# Reading a minibinder interface on a winged helix-turn-helix protein

The binder covered a short helical stretch of its target and the loop that follows, a surface where acidic side chains surround a few aromatic and aliphatic ones. The target was a winged helix-turn-helix domain-containing protein from Bradyrhizobium, and the binder a 79-residue minibinder. All structures and binding outcomes here were computed by a model, not measured.

Target sequence: MLRRPRLLAPSVLSLGNVELHLGSNEAVVADTKILLRRREALILGALLMRRDRVITRAALIEEIYGFDDEIESNTLEAQVSRLRKKLLELGGDVEIRSMRGIGYILRLAPPR

Starting binder: SIEEIILKFFRLVRAGDAEGLRKFVKRLKSGSPEGREMIYRFQAKALRKYRELRAAKKKNEALIKGLEKALKVFAEVLQ

Co-folded model of the target and the binder:
Amino acid sequence: MLRRPRLLAPSVLSLGNVELHLGSNEAVVADTKILLRRREALILGALLMRRDRVITRAALIEEIYGFDDEIESNTLEAQVSRLRKKLLELGGDVEIRSMRGIGYILRLAPPR
Amino acid sequence: SIEEIILKFFRLVRAGDAEGLRKFVKRLKSGSPEGREMIYRFQAKALRKYRELRAAKKKNEALIKGLEKALKVFAEVLQ
Repeated sequence: MLRRPRLLAPSVLSLGNVELHLGSNEAVVADTKILLRRREALILGALLMRRDRVITRAALIEEIYGFDDEIESNTLEAQVSRLRKKLLELGGDVEIRSMRGIGYILRLAPPR
Repeated sequence: SIEEIILKFFRLVRAGDAEGLRKFVKRLKSGSPEGREMIYRFQAKALRKYRELRAAKKKNEALIKGLEKALKVFAEVLQ
């Protein structure tokens, strides 16, 4: 895959067994490579950049939505839920927790 | 709420609502320092998208016009 970034090499964000390759929307979850939908990759990237720190709903909306999207506030919750489910299904060792009335945090999942 | 402010900005630009944009930006400017910071972030995001769309082979003329209106409003209200 040919990249046209300002960077000489692609940036990779990671926590636990989850990696996100910026610029390509490719992720690795428990050694399984997948291609995330654009919005899913943006959400995961925003969370990974703030691992173990809360990102507010407003900050996340500002980072992931744009002028050519129709956006309802409940759409964010659906997309986070979809991403959370995907990480779980692939055996990710992270969790996306909703901090009620505040936003979201990505952290290592507790042992079961 | 801040979420509603952000979403309202995107909707006003998509609608090409110059008068709505003017009222929206003036209200933010007259409010808190956080509102002023939001205006600068909105302006930067609008300019970046405008340049992107102008460079694209397939033009989204309606959105380009909405962004032009927003950028004109920012110029008028901020200076």

Each variant was made from the current lead, meaning the best design so far, and compared with it. Substitutions were carried forward only when a variant became the lead.

## Contacts with the target's helix and acidic loop

I6V, in binder helix 1, left predicted affinity about the same. Ile6 had touched Ala58, Ile61 and Glu62 on the target helix. Valine, one carbon smaller, gave up Ala58 at no evident cost in this setting, and the starting design stayed the lead.

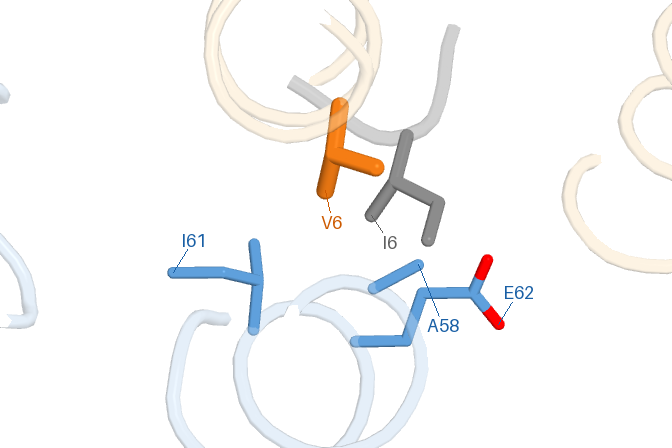
I6V beside target Ala58, Ile61 and Glu62, with the old side chain gray, the new one orange and target residues blue. These views use one predicted model apiece and draw its polar contacts as dashes; the text counts only contacts that most of the models share.

R14E, further along helix 1, came out behind in the prediction. Arg14 had rested against target Phe67 and hydrogen-bonded to the backbone of target Asp69. The model could not place the variant reliably, but glutamate cannot donate that bond, and the acidic loop may have repelled it.

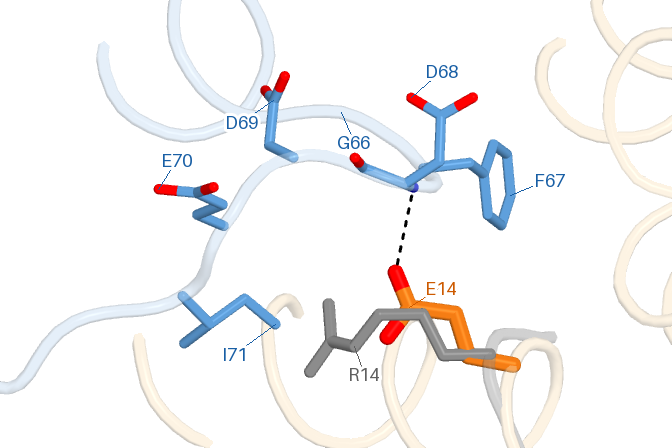
R14E beside the target loop from Gly66 to Ile71.

With K49R, in helix 3, predicted affinity increased, and the variant became the current lead. Like lysine, arginine lay against target Phe67 and formed a salt bridge with target Asp68. Binder Lys45 also gained a hydrogen bond to the backbone of target Tyr65, so the benefit may have come from a better fit of helix 3 against the loop.

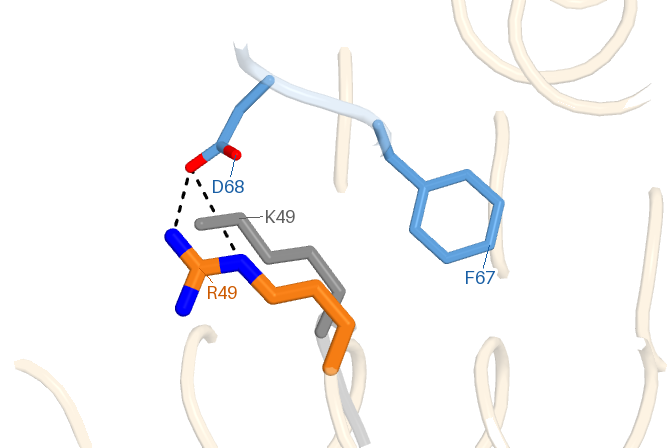
K49R with target Phe67 and Asp68.

## Nonpolar side chains of helices 1 and 4

I6Y made the design less likely to bind, by the model. In the current lead, Ile6 touched target Ala58 and Glu62, whereas tyrosine met Ile61 and Glu62. Binder Glu3 gained contacts with target Tyr65 and Thr75, but binder Arg41 lost its packing against target Glu62. The bulky ring may have shifted the binder along the target helix.

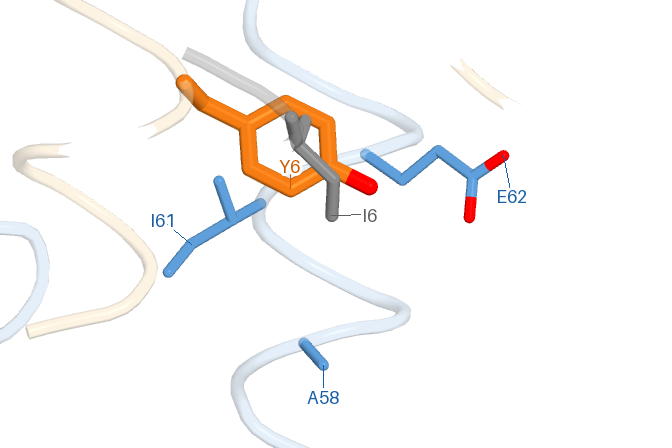
I6Y with target Ala58, Ile61 and Glu62.

L67A, in helix 4, came out about level in the prediction and was not kept. Binder Leu67 had touched target Phe67, while alanine made no lasting contact and binder Phe10 picked up target Ile71. The leucine contact was apparently dispensable, or its loss was offset.

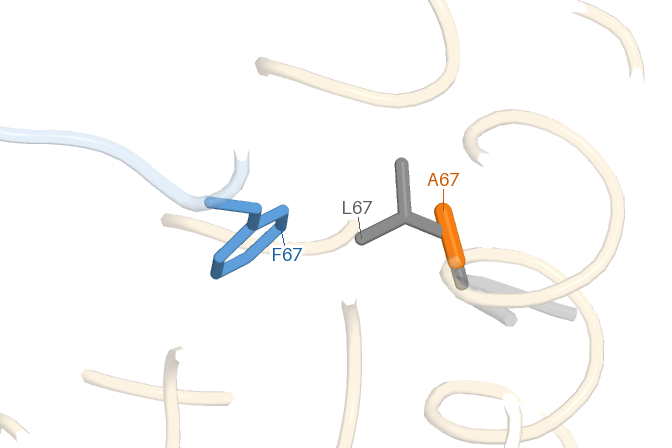
Binder substitution L67A beside target Phe67.

When I6L and F10Y were combined in helix 1, the modelled interface deteriorated. Leu6 traded target Ala58 for Ile61 while keeping Glu62. Tyr10 retained phenylalanine's contacts with target Tyr65, Gly66 and Phe67 and added Ile71. Binder Glu3 also came close to target Glu77, a potentially repulsive pairing. Neither substitution could be blamed alone.

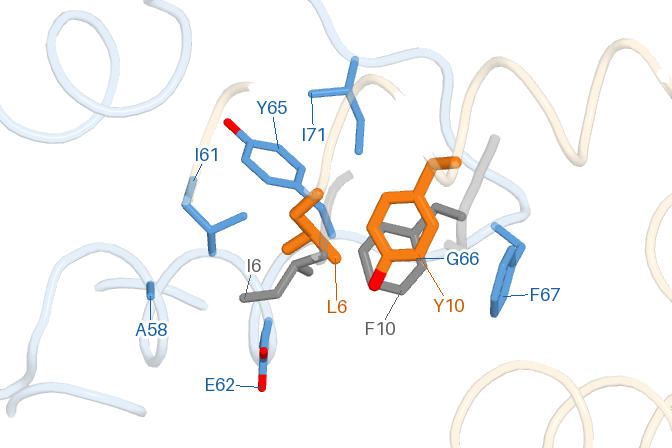
I6L and F10Y with target Ala58, Ile61, Glu62, Tyr65, Phe67 and Ile71.

## In and around the contact patch

E4K, in helix 1, came out ahead in the prediction and joined K49R in the current lead. Neither side chain held a contact with the target, and binder Arg14 lost its packing against target Phe67, so the contacts did not explain the gain. Replacing a negative charge with a positive one may have improved long-range attraction to this acidic site.

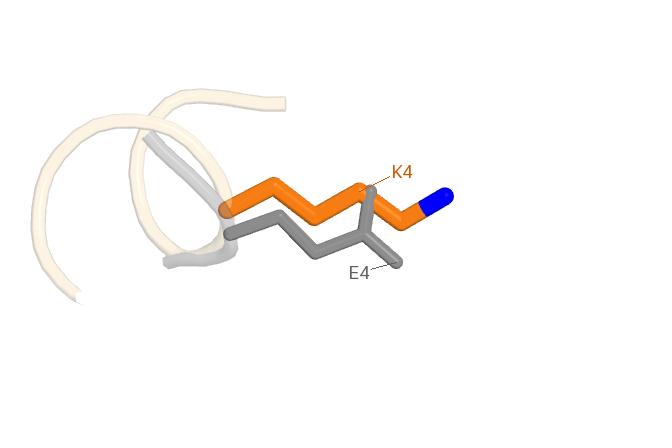
E4K, with no target residue near enough to be drawn.

I6V was tried again on this lead, and predicted affinity decreased sharply. Valine touched target Ile61 and Glu62 instead of Ala58 and Glu62, and binder Lys45 lost its hydrogen bond to the backbone of target Tyr65. A substitution that had been neutral was now costly, suggesting that its effect depended on the rest of the binder.

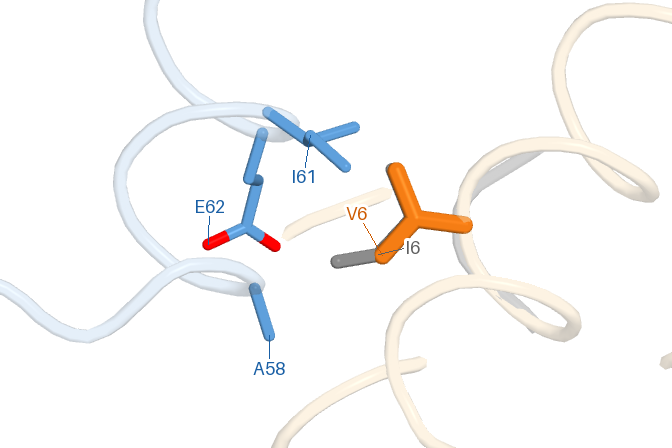
I6V with target Ala58, Ile61 and Glu62.

L67F was far inferior by the score. Binder Leu67 had sat against target Phe67, but the variant had no dependable bound arrangement from which to read contacts. Since alanine had been tolerated earlier, difficulty fitting a rigid aromatic ring seemed a likelier cause than loss of leucine.

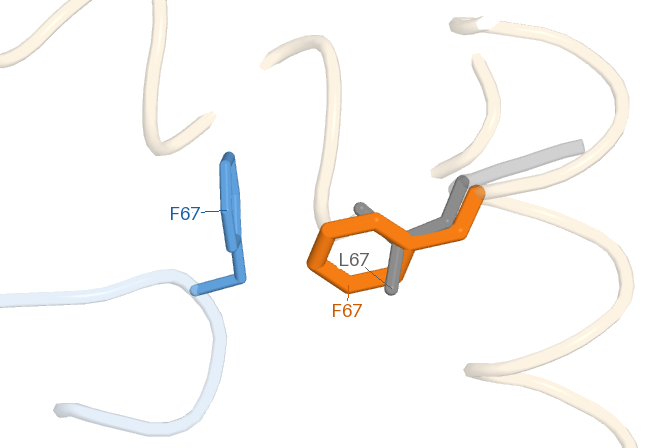
Binder substitution L67F, laid onto the earlier design's pose, beside target Phe67.

Pairing Q43R with L67F also left the design far behind in the prediction. Gln43, in binder helix 3, had made no stable target contact, and the model again could not settle on a placement. The added positive charge did not rescue L67F, though its own effect remained unknown.

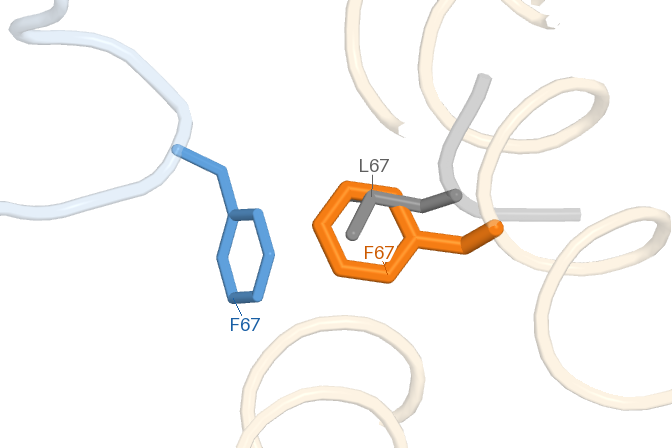
L67F in the paired variant, beside target Phe67.

P33E, in helix 3, made no appreciable difference to predicted affinity and was not carried forward. Neither proline nor glutamate engaged the target, so an added negative charge was apparently tolerable at this spot.

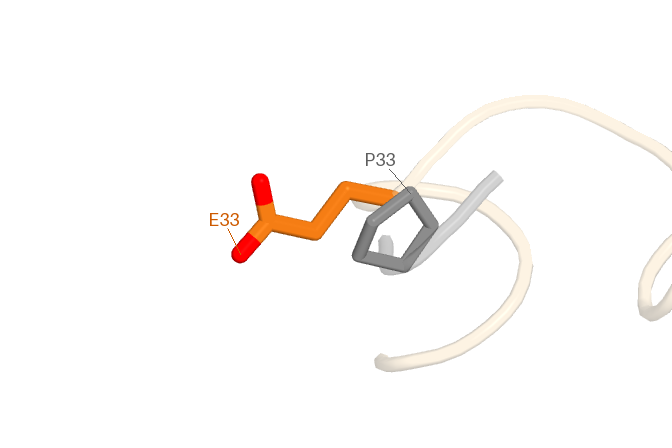
P33E, with no target residue within drawing range.

## Where helices 1 and 3 face the target

With L7K, in helix 1, the modelled interface deteriorated. Leu7 had made a nonpolar contact with target Ile71, whereas lysine lay against target Tyr65 and hydrogen-bonded to the backbone of Glu72. Binder Glu3 and Ile6 gained contacts, but binder Lys45 lost its bond to the backbone of target Tyr65. The new interactions probably did not repay those losses and the cost of partly burying a charge.

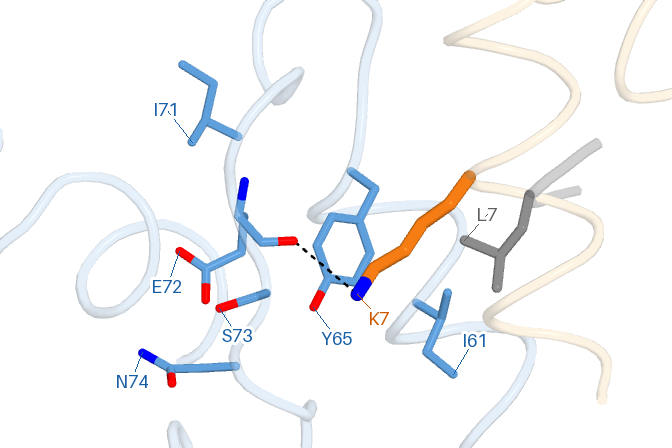
L7K with target Ile61, Tyr65 and Ile71 through Asn74.

F9I and F42L together were superior by the score, and both entered the current lead. In helix 1, Ile9 gave up the contact Phe9 had made with target Phe67. In helix 3, Leu42 settled against target Glu62, which Phe42 had only grazed. Target Phe67 gained packing from binder Ala46 and lost it from binder Arg49. Removing the rings may have let helix 3 sit better, but their separate contributions were not tested.

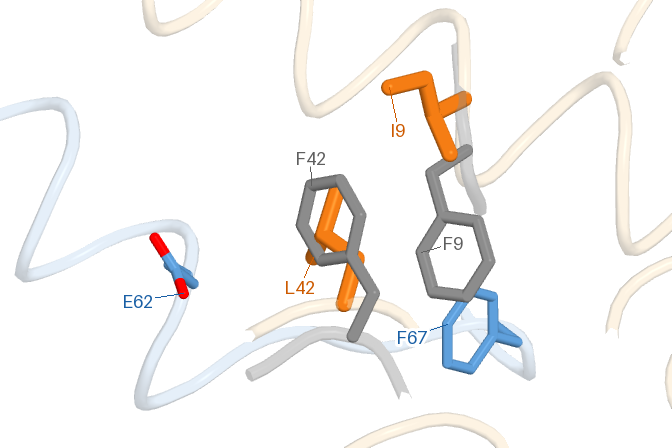
F9I and F42L with target Glu62 and Phe67.

R14N made the design much less likely to bind, by the model. In this lead, Arg14 hydrogen-bonded to the backbone of target Phe67 and Asp69 and lay along Asp68 and Glu70. Asparagine instead bonded to the backbone of target Asp68 and touched Ile71. Binder Arg49 gained contacts with target Phe67, while binder Leu42 lost target Glu62. Together with R14E, this suggested that the loop favored arginine's reach and positive charge.

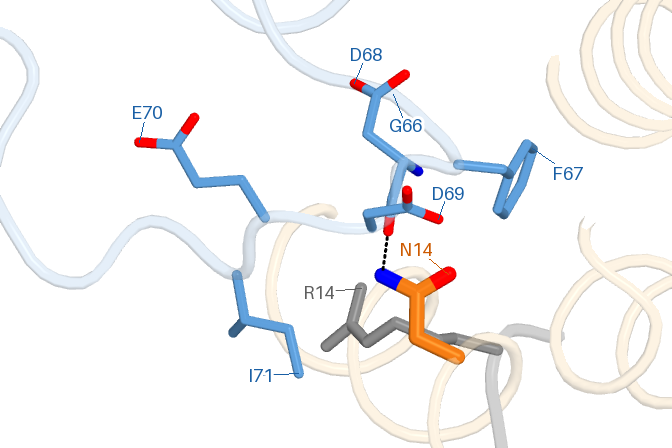
R14N beside the target loop from Gly66 to Ile71.

Predicted affinity decreased when I6V was combined with L67H. Val6 kept target Glu62 but lost Ala58, and His67 touched target Phe67 as leucine had. That target ring lost binder Leu63 and gained binder Leu42, while binder Phe10 reached target Ile71. Either substitution, or both, could have caused the decline.

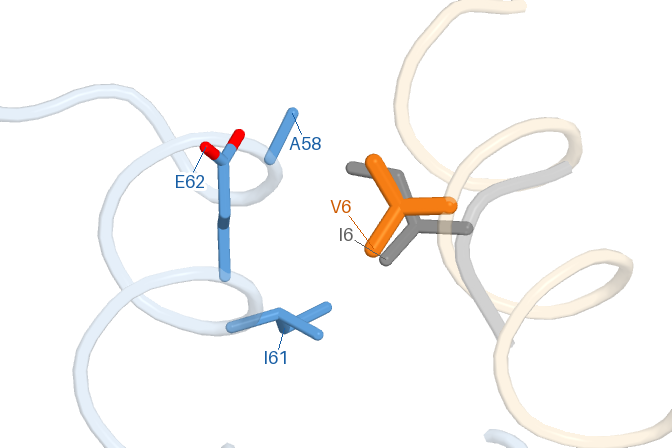
I6V in the paired variant, with target Ala58, Ile61 and Glu62.

L7I improved the modelled interface and was kept. Isoleucine touched target Ile61 and Ile71, just as leucine had in this lead. Nearby, binder Phe10 gained contact with target Ile71, and binder Arg11 formed a hydrogen bond to that residue's backbone. Moving the side-chain branch may have let the loop fit more closely while preserving the nonpolar contact that lysine had lost.

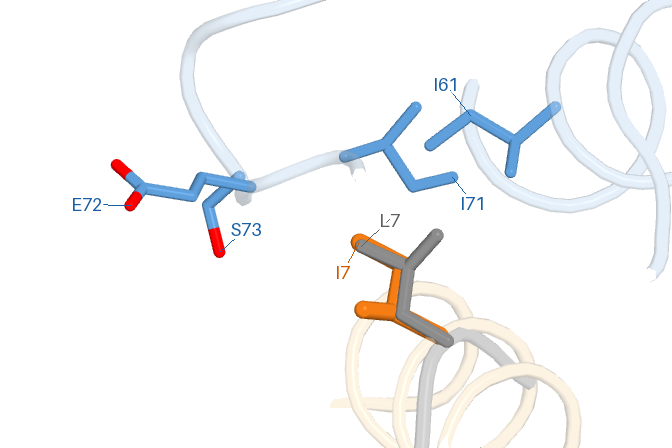
L7I with target Ile61, Ile71, Glu72 and Ser73.

## The whole interface

The best design carried E4K, L7I, F9I, F42L and K49R. It came out far ahead of the start in the prediction, and its interface was modelled with confidence.

Final binder: SIEKIIIKIFRLVRAGDAEGLRKFVKRLKSGSPEGREMIYRLQAKALRRYRELRAAKKKNEALIKGLEKALKVFAEVLQ

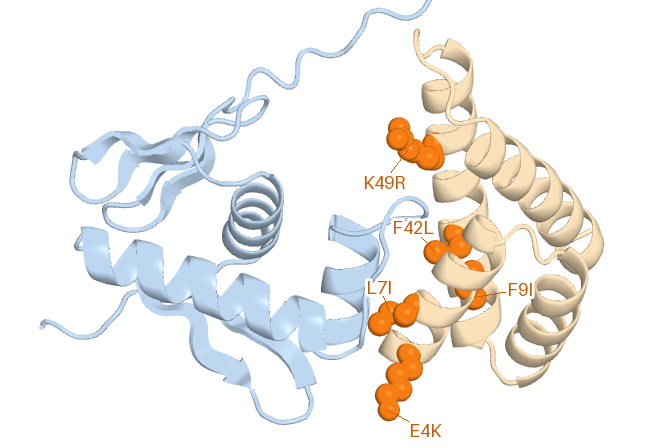
The final complex, with the target pale blue, the binder pale orange and side chains that differ from the start as orange spheres.

The predictions favor a nonpolar face on binder helix 1: Ile2 and Ile6 against target Ala58, Ile7 against target Ile61 and Ile71, and Phe10 across the loop. Target Phe67 was surrounded by binder Phe10, Val13, Lys45, Ala46, Leu63 and Leu67. Aliphatic residues at binder positions 9 and 42 were preferred, as a pair, over phenylalanines.

Around that face, the predictions favor long, positive side chains that can meet both acids and exposed backbone. Binder Arg14, Arg41 and Arg49 paired with target Glu70, Glu62 and Asp68, respectively, while binder Arg11, Arg14 and Lys45 bonded to the target backbone. Lysine was also preferred to glutamate at binder position 4, without direct contact.

They argue against a shorter neutral or acidic residue at binder position 14, lysine at 7 and phenylalanine at 67. They also favor keeping binder Ile6, since every replacement tried lost target Ala58 and none of those variants came out ahead.